The target is adenosylmethionine decarboxylase from Betaproteobacteria.

Target sequence: MDDTGYHYIIDMKVRSAAVLNSPLLLQRIFDEALLSFTVLKSDYFQFSGGGEGVTGFFLLSESHCSYHTYPENNYIAIDVFTCGKDPGNIAAILAKSLDAVTYNSRYILRGSKQAGLVMQQNKFAALTS

Starting nanobody, numbered sequentially along the chain: EVQLVESGGGLVQPGGSLRLSCAASGRTESIFIVGWFRQAPGKGRELVASISWETGRTYYPDSVEGRFTISRDNAKRMVYLQMNSLRAEDTAVYYCAAKTLDYPANEYAYWGQGTQVTVSS

A model of the two together, with the target as the first chain:
């Protein structure tokens, strides 16, 4: 049984902080970006006081998507994890919808084969040149 | 509030085609995603096509990919489902449903009453 998954890790700087503290707009943007997936459940939490921002998630039939916004830094962290299907250009879709200035997108393969590997933990950050 | 009315269902032979229509009325400016669902006897509802009202992006599950096409005419407040190469397993009641801006983003809040499609020789 092939249980390989694609776990996209996306860091995005956006032009306007306003969208990053607008939870209903964020959920709509992500729902549209996830049009090709079956959303089973979603929710969000908007922080108040000194540390404003939104954390949201989407439970998908094949895994999940989540985001955490930092309006004070014009920044959003995004996870998209899907099994069996590469989410394609999800980062580009989201970057357009969020009016991104810059973004980085990379992925990690997940699956039972990865749990059997021995990982060396030394200068991990130095290896990501 | 949004009202949705489906039409265009009927009896068709295998390999044939049908075009379903979904007419939206009421507060249609709040619609952002429309989907077509089907429900065969004894089964749950399943999504067979969806379209973003704003961008026109579409989605189809594998079971209908290449055979079904969803489209929209925002000026007429219409959504269409063109169904080609129909098979017996496509027999179901087809529903049009909408997600709106004034309802939780992940819910199809408004549903039509359905139109029957029967594929039989």
């Amino acid at each position: 049984m092939d249980d390989t998954g694609y776990h996209y890790i996306i860091d995005m700087k956006v032009r306007s902080a306003a969208v990053l503290n607008s939870p209903l707009l964020l959920q709509r943007i992500f729902d549209e970006a996830l049009l090709s997936f079956t959303v089973l459940k979603s929710d969000y939490f908007q922080f108040s006081g000194g540390g404003e921002g939104v954390t949201g998630f989407f439970l998908l039939s094949e895994s999940h998507c989540s985001y955490h916004t930092y309006p004070e830094n014009n920044y959003i962290a995004i996870d998209v994890f899907t099994c069996g299907k590469d989410p394609g250009n999800i980062a580009a879709i989201l970057a357009k919808s969020l009016d991104a200035v810059t973004y980085n997108s990379r992925y990690i393969l997940r699956g039972s084969k990865q749990a059997g590997l021995v990982m060396q933990q030394n200068k991990f950050a130095a290896l990501t040149s | 509030e949004v009202q949705l009315v489906e039409s265009g269902g009927g009896l068709v032979q295998p390999g044939g085609s049908l075009r379903l229509s979904c007419a939206a009325s009421g507060r249609t400016e709040s619609i952002f995603i429309v989907g077509w669902f089907r429900q065969a006897p004894g089964k749950g509802r399943e999504l067979v096509a969806s379209i973003s009202w704003e961008t026109g992006r579409t989605y189809y599950p594998d079971s209908v990919e290449g055979r079904f096409t969803i489209s929209r005419d925002n000026a007429k407040r219409m959504v269409y489902l063109q169904m080609n190469s129909l098979r017996a397993e496509d027999t179901a009641v087809y529903y049009c449903a909408a997600k709106t801006l004034d309802y939780p983003a992940n819910e199809y809040a408004y549903w039509g009453q359905g139109t029957q499609v029967t594929v039989s020789s």

All structures and binding effects here are computed, not measured, and await experimental testing.

What happens when the binder takes F32L, R57G and Y59R? Phe32 rests on the target's Arg28, Arg57 forms a salt bridge with its Glu32, and Tyr59 covers its Leu35 and Ser36. The variant scores far below the starting design, which remains the incumbent. No reliable pose emerges, so blame cannot be divided.

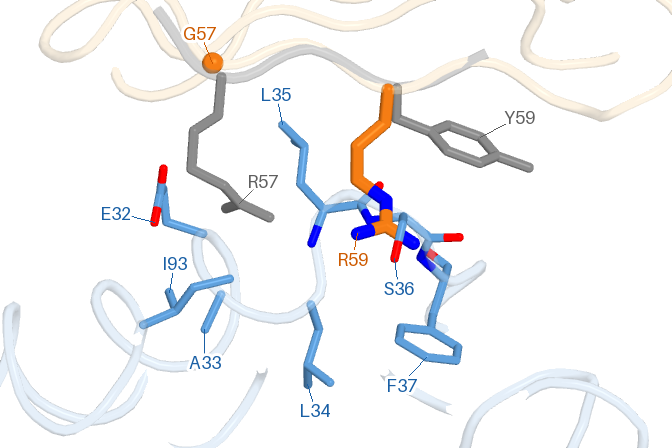
Y59R and R57G overlaid on the earlier pose near target Glu32, Leu35 and Ser36, with old side chains gray, new ones orange and target residues blue. Here and below, any dashes link polar atoms that lie close in one sampled model; the text counts only contacts that most of the models share.

What if F32L and Y59R come with S52G instead? The binder's Ser52 hydrogen-bonds to target Glu32. The modelled interface deteriorates sharply, with no settled pose. The two shared substitutions are suspects, but neither is isolated.

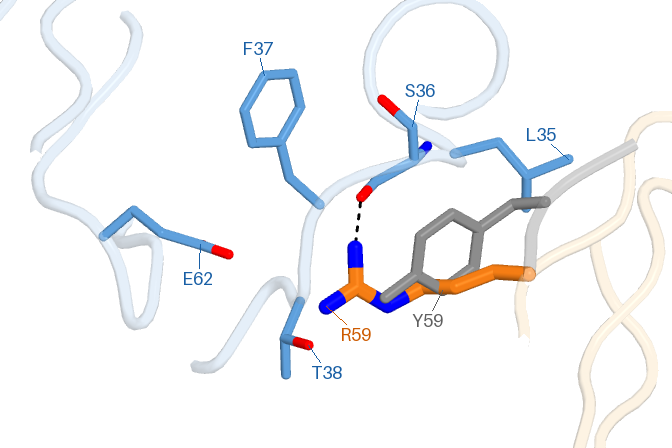
Y59R beside target Leu35 and Ser36.

How does T55Q fare alone? Thr55, in the binder's CDR2 loop, also hydrogen-bonds to target Glu32. The substitution is predicted to impair binding, and the placement becomes uncertain. In these surroundings, glutamine may be too long to reproduce threonine's bond.

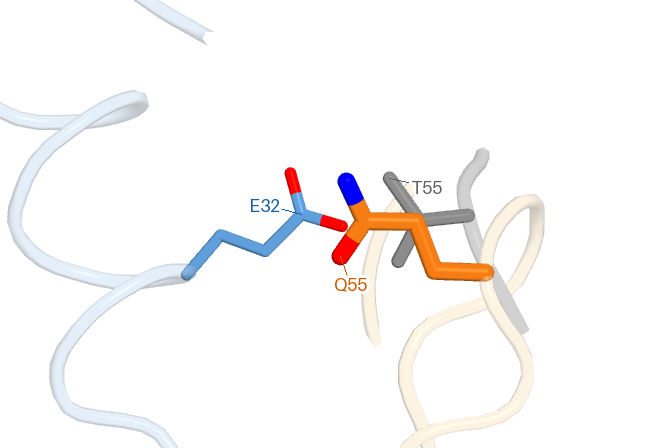
T55Q beside target Glu32.

What about S50R, S52Y, Y59L and N106T? Ser50 grazes target Leu35, Ser52 and Tyr59 hold their contacts, and Asn106 hydrogen-bonds to target Ser42. This variant is predicted to destabilize the complex greatly and finds no dependable pose. Two bulky replacements for serine could crowd the interface.

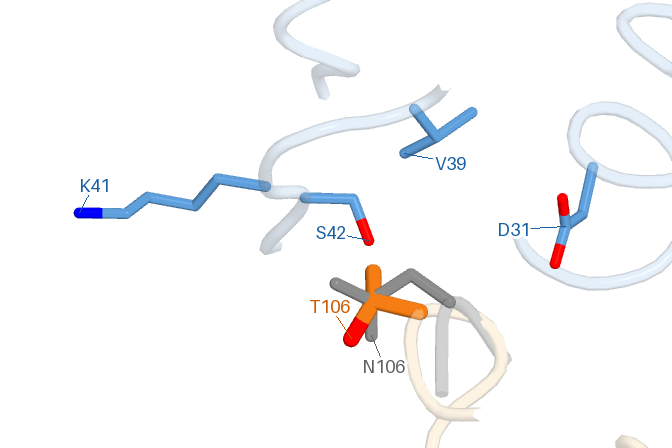
N106T overlaid on the earlier pose near target Asp31 and Ser42.

What does K99G do? Lys99, in the binder's CDR3, forms a salt bridge with target Asp31. The variant scores far below the incumbent and cannot be placed convincingly. Glycine removes both charge and packing, suggesting that this pairing anchors the loop.

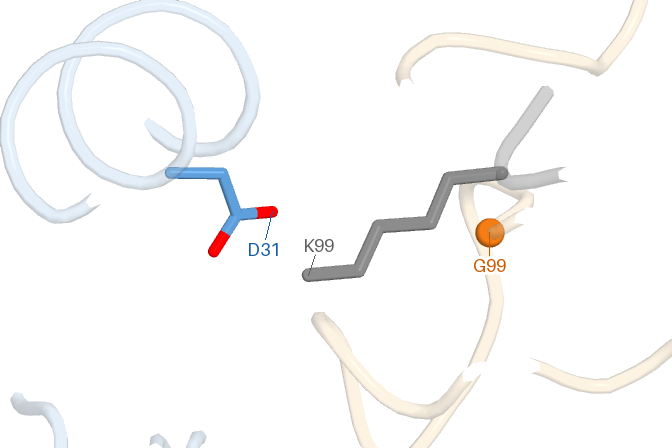
K99G beside target Asp31.

And N106G, in the same loop? Asn106 lies against target Ser42 and hydrogen-bonds to it. The modelled interface improves greatly, making this the incumbent. The backbone of Gly106 now bonds to target Asp31, while that of binder Ala105 takes over Ser42. Shedding the side chain probably lets the main chain approach the target.

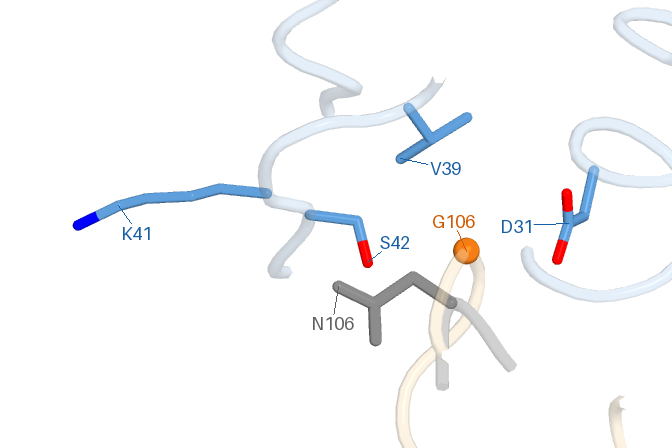
N106G near target Asp31 and Ser42.

Where do F32K, S50N, T58P and L101W lead? The binder's Phe32 and Leu101 lean on target Arg28, and its Ser50 and Thr58 skim target Leu35. They are predicted to impair binding severely, leaving no trustworthy pose. Lysine may be repelled by Arg28, or proline may distort the binder's strand.

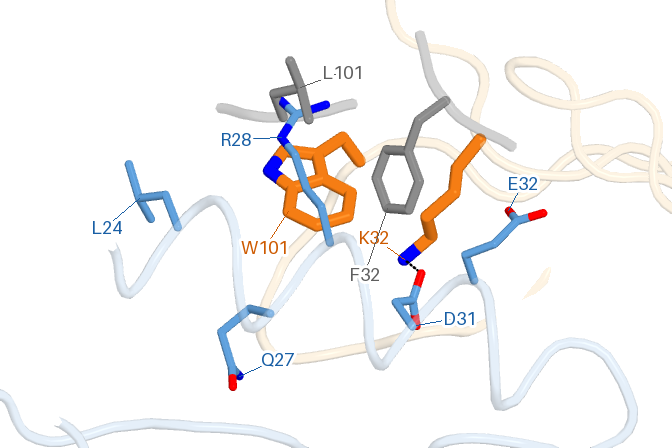
F32K and L101W near target Arg28 and Asp31.

What follows from I33K, T100G, A105T and G106R? Ile33 touches target Leu35, Thr100 has no lasting contact, and Ala105 and Gly106 make their backbone bonds. The variant falls far below the incumbent, its pose unresolved. Charge beside Leu35 and bulk at binder position 106 are both plausible causes.

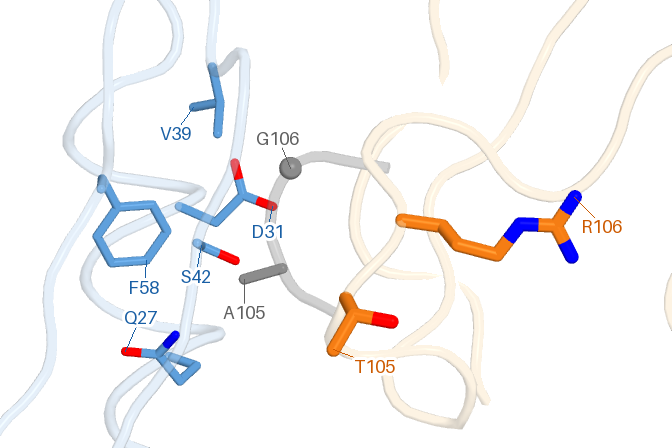
G106R and A105T overlaid on the earlier pose near target Asp31 and Ser42.

How about F32R, E54Y, Y59L and G106N? Phe32 packs against target Arg28, Glu54 pairs with that arginine's charge, Tyr59 covers target Leu35, and Gly106 bonds to target Asp31. The modelled interface deteriorates badly, and no clear pose forms. Besides undoing the helpful glycine, the variant brings a positive charge toward Arg28 while removing a negative one.

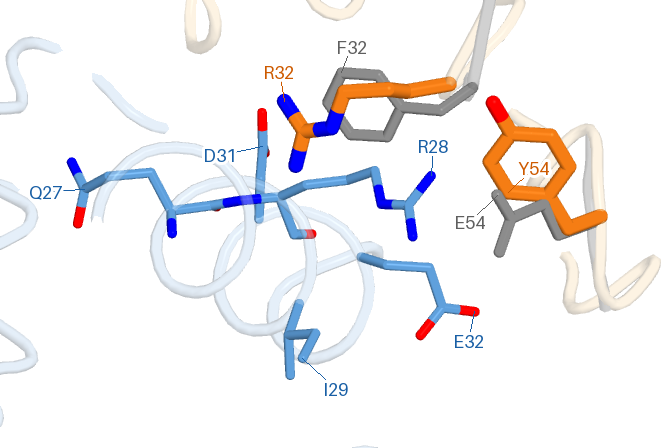
F32R and E54Y overlaid on the earlier pose near target Arg28 and Glu32.

What comes of F32Y, E54D and T100G? Phe32 lies across target Arg28 and Asp31, Glu54 bridges to Arg28, and Thr100 has no regular partner. The combination is predicted to stabilize the complex and becomes the incumbent. Tyr32 keeps the ring's packing and adds a hydrogen bond to Asp31, while Asp54 retains the salt bridge. The new bond is an appealing explanation, though it is not tested alone.

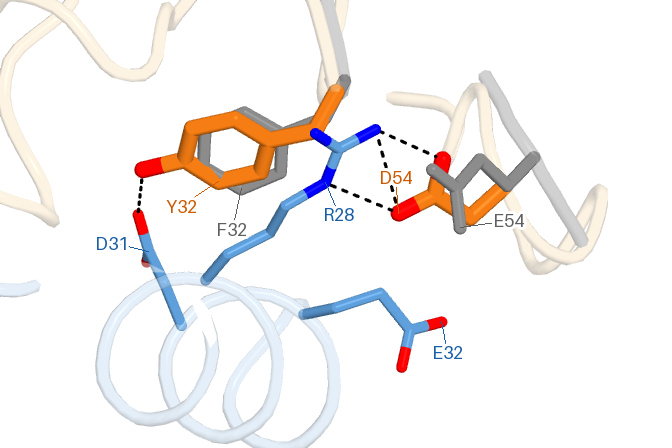
F32Y and E54D near target Arg28 and Asp31.

Suppose Y32F and D54E are combined with S50L and Y59F? Tyr32 and Asp54 hold target Asp31 and Arg28, while Ser50 and Tyr59 face target Leu35. The result scores far below the incumbent. Leu50 and Phe59 both pack against Leu35, but the ring's hydrogen bond vanishes and Glu54 hardly reaches Arg28. Nonpolar contact apparently fails to repay those polar losses.

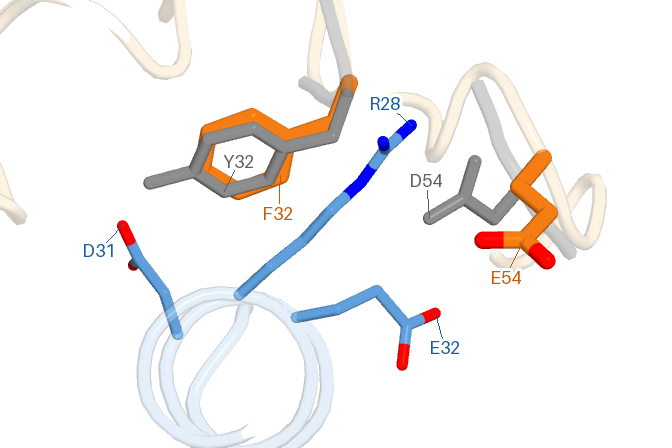
Y32F and D54E near target Arg28 and Asp31.

What do W53R, D54W, T55Q and A105N bring? Trp53 has no persistent contact, Asp54 pairs with target Arg28, Thr55 bonds to target Glu32, and Ala105 touches target Gln27, Asp31 and Phe58. They are predicted to improve binding, giving a new incumbent.

Trp54 lies over Arg28 and Glu32, which Arg53 only brushes. Gln55 hydrogen-bonds to target Ser97 and the backbone of target Ile29 and Ala33, and Asn105 pairs backbones with target Ser42. These gains seem to outweigh the lost salt bridges from binder positions 54 and 57. Since T55Q hurt alone earlier, its value probably depends on its surroundings.

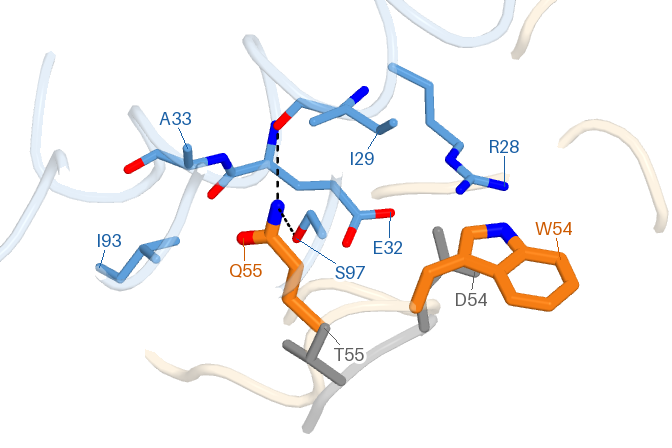
T55Q and D54W near target Arg28, Glu32 and Ser97.

What is the effect of S50R, R53L, L101Y and G106S? Ser50 meets target Leu35, Arg53 grazes target Glu32, Leu101 now sits on target Leu24, and Gly106 now bonds to target Ser42. The modelled interface deteriorates steeply. Arg50, Tyr101 and Ser106 each make new hydrogen bonds, but binder Trp54 loses Glu32 and Gln55 loses target Ile29. The larger side chains may shift CDR2 out of position.

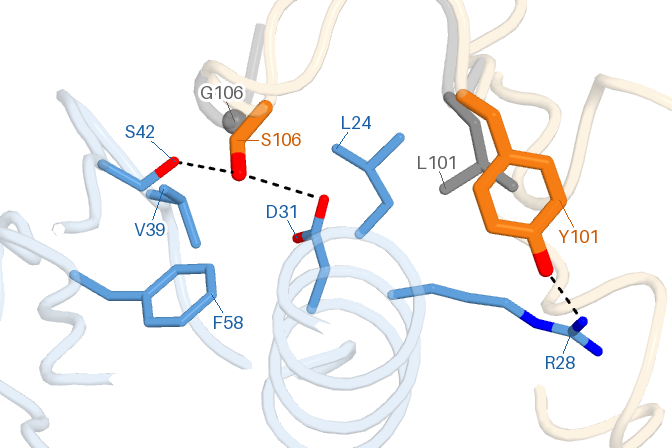
G106S and L101Y near target Leu24, Arg28 and Asp31.

How does R57D perform by itself? The binder's Arg57 bonds to the backbone of target Glu32 and Ala33 and packs against target Leu35 and Ile93. It is predicted to destabilize the complex severely. Asp57 only just reaches Leu35, and binder Ser52 and Trp54 lose bonds to Glu32. Short, negative aspartate likely cannot replace a long hydrogen-bond donor beside this acidic helix.

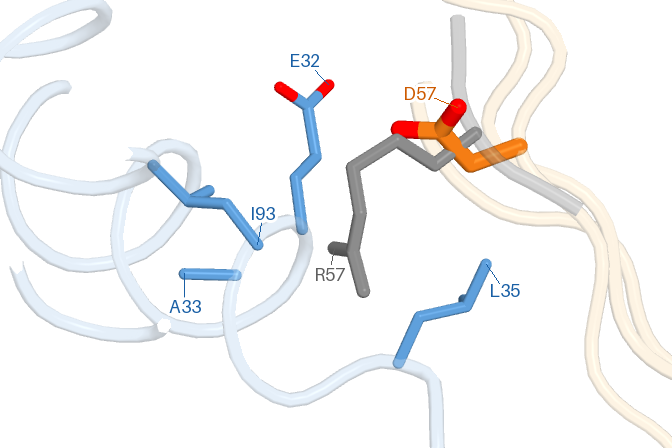
R57D near target Glu32, Ala33, Leu35 and Ile93.

What about Y32W, W54D, L101Y and G106L? Tyr32 and Trp54 both cover target Arg28 and Glu32, Leu101 touches target Leu24, and Gly106 bonds to target Ser42. This variant scores far below the incumbent. Trp32 still bonds to target Asp31, but Tyr101 leaves Leu24, Leu106 trades its backbone bond for packing, and Asp54 sits close to Glu32. Repulsion may contribute, although aspartate was tolerated in an earlier setting where it paired with Arg28.

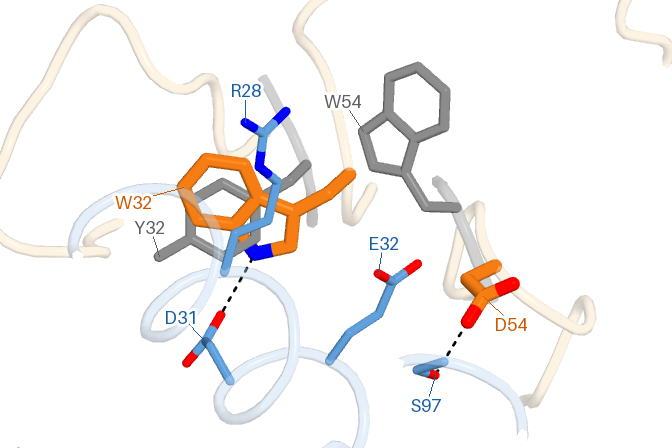
Y32W and W54D near target Arg28, Asp31 and Glu32.

And if R57D is joined by I51V and Y59F? Ile51 skims target Leu35, Tyr59 covers Leu35 and Ser36, and Arg57 grips the target's backbone. The substitutions are predicted to impair binding heavily. Phe59 keeps its packing and Val51 makes no steady contact, while Asp57 again forfeits the arginine's bonds, probably enough to explain the drop.

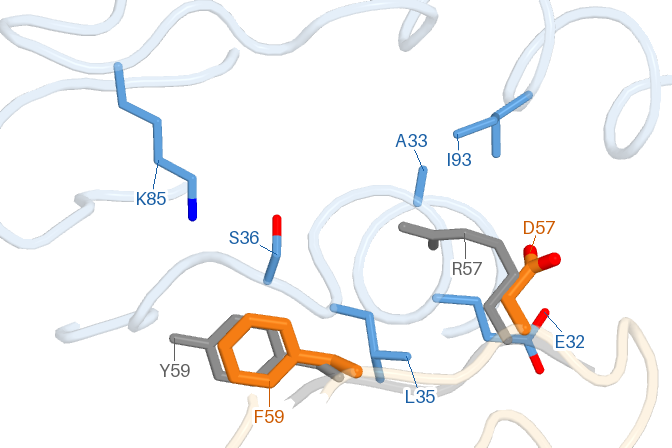
R57D and Y59F near target Glu32, Leu35 and Ser36.

The best design is therefore the incumbent carrying F32Y, W53R, E54W, T55Q, T100G, A105N and N106G. It scores far above the start and has a confidently predicted interface.

Final sequence: EVQLVESGGGLVQPGGSLRLSCAASGRTESIYIVGWFRQAPGKGRELVASISRWQGRTYYPDSVEGRFTISRDNAKRMVYLQMNSLRAEDTAVYYCAAKGLDYPNGEYAYWGQGTQVTVSS

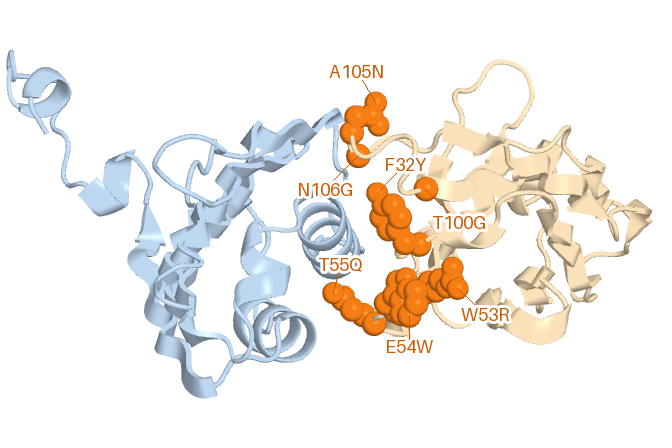
The final complex, with the target pale blue, the binder pale orange and the changed side chains as orange spheres.

What, then, does this target want? The predictions favor a binder that surrounds the target's Arg28, Asp31 and Glu32. Asp31 is served by lysine at binder position 99 and a hydrogen-bonding aromatic, tyrosine, at 32. Around Glu32, the favored binder set is Ser52, Trp54, Gln55 and Arg57, with Trp54 and Gln55 supported only as part of a group. Binder Ile33 and Tyr59 cover target Leu35, and Leu101 covers target Leu24. Glycine at binder position 106 appears to let the CDR3 backbone meet target Ser42.

The clearest things to avoid are removing the binder's Lys99, making its position 57 acidic and restoring asparagine at 106. Combined substitutions also caution, less firmly, against positive charge at binder positions 32 and 33 and bulk at 50 and 106. Extra hydrogen bonds are not predicted to pay when they come with a looser hold on Glu32.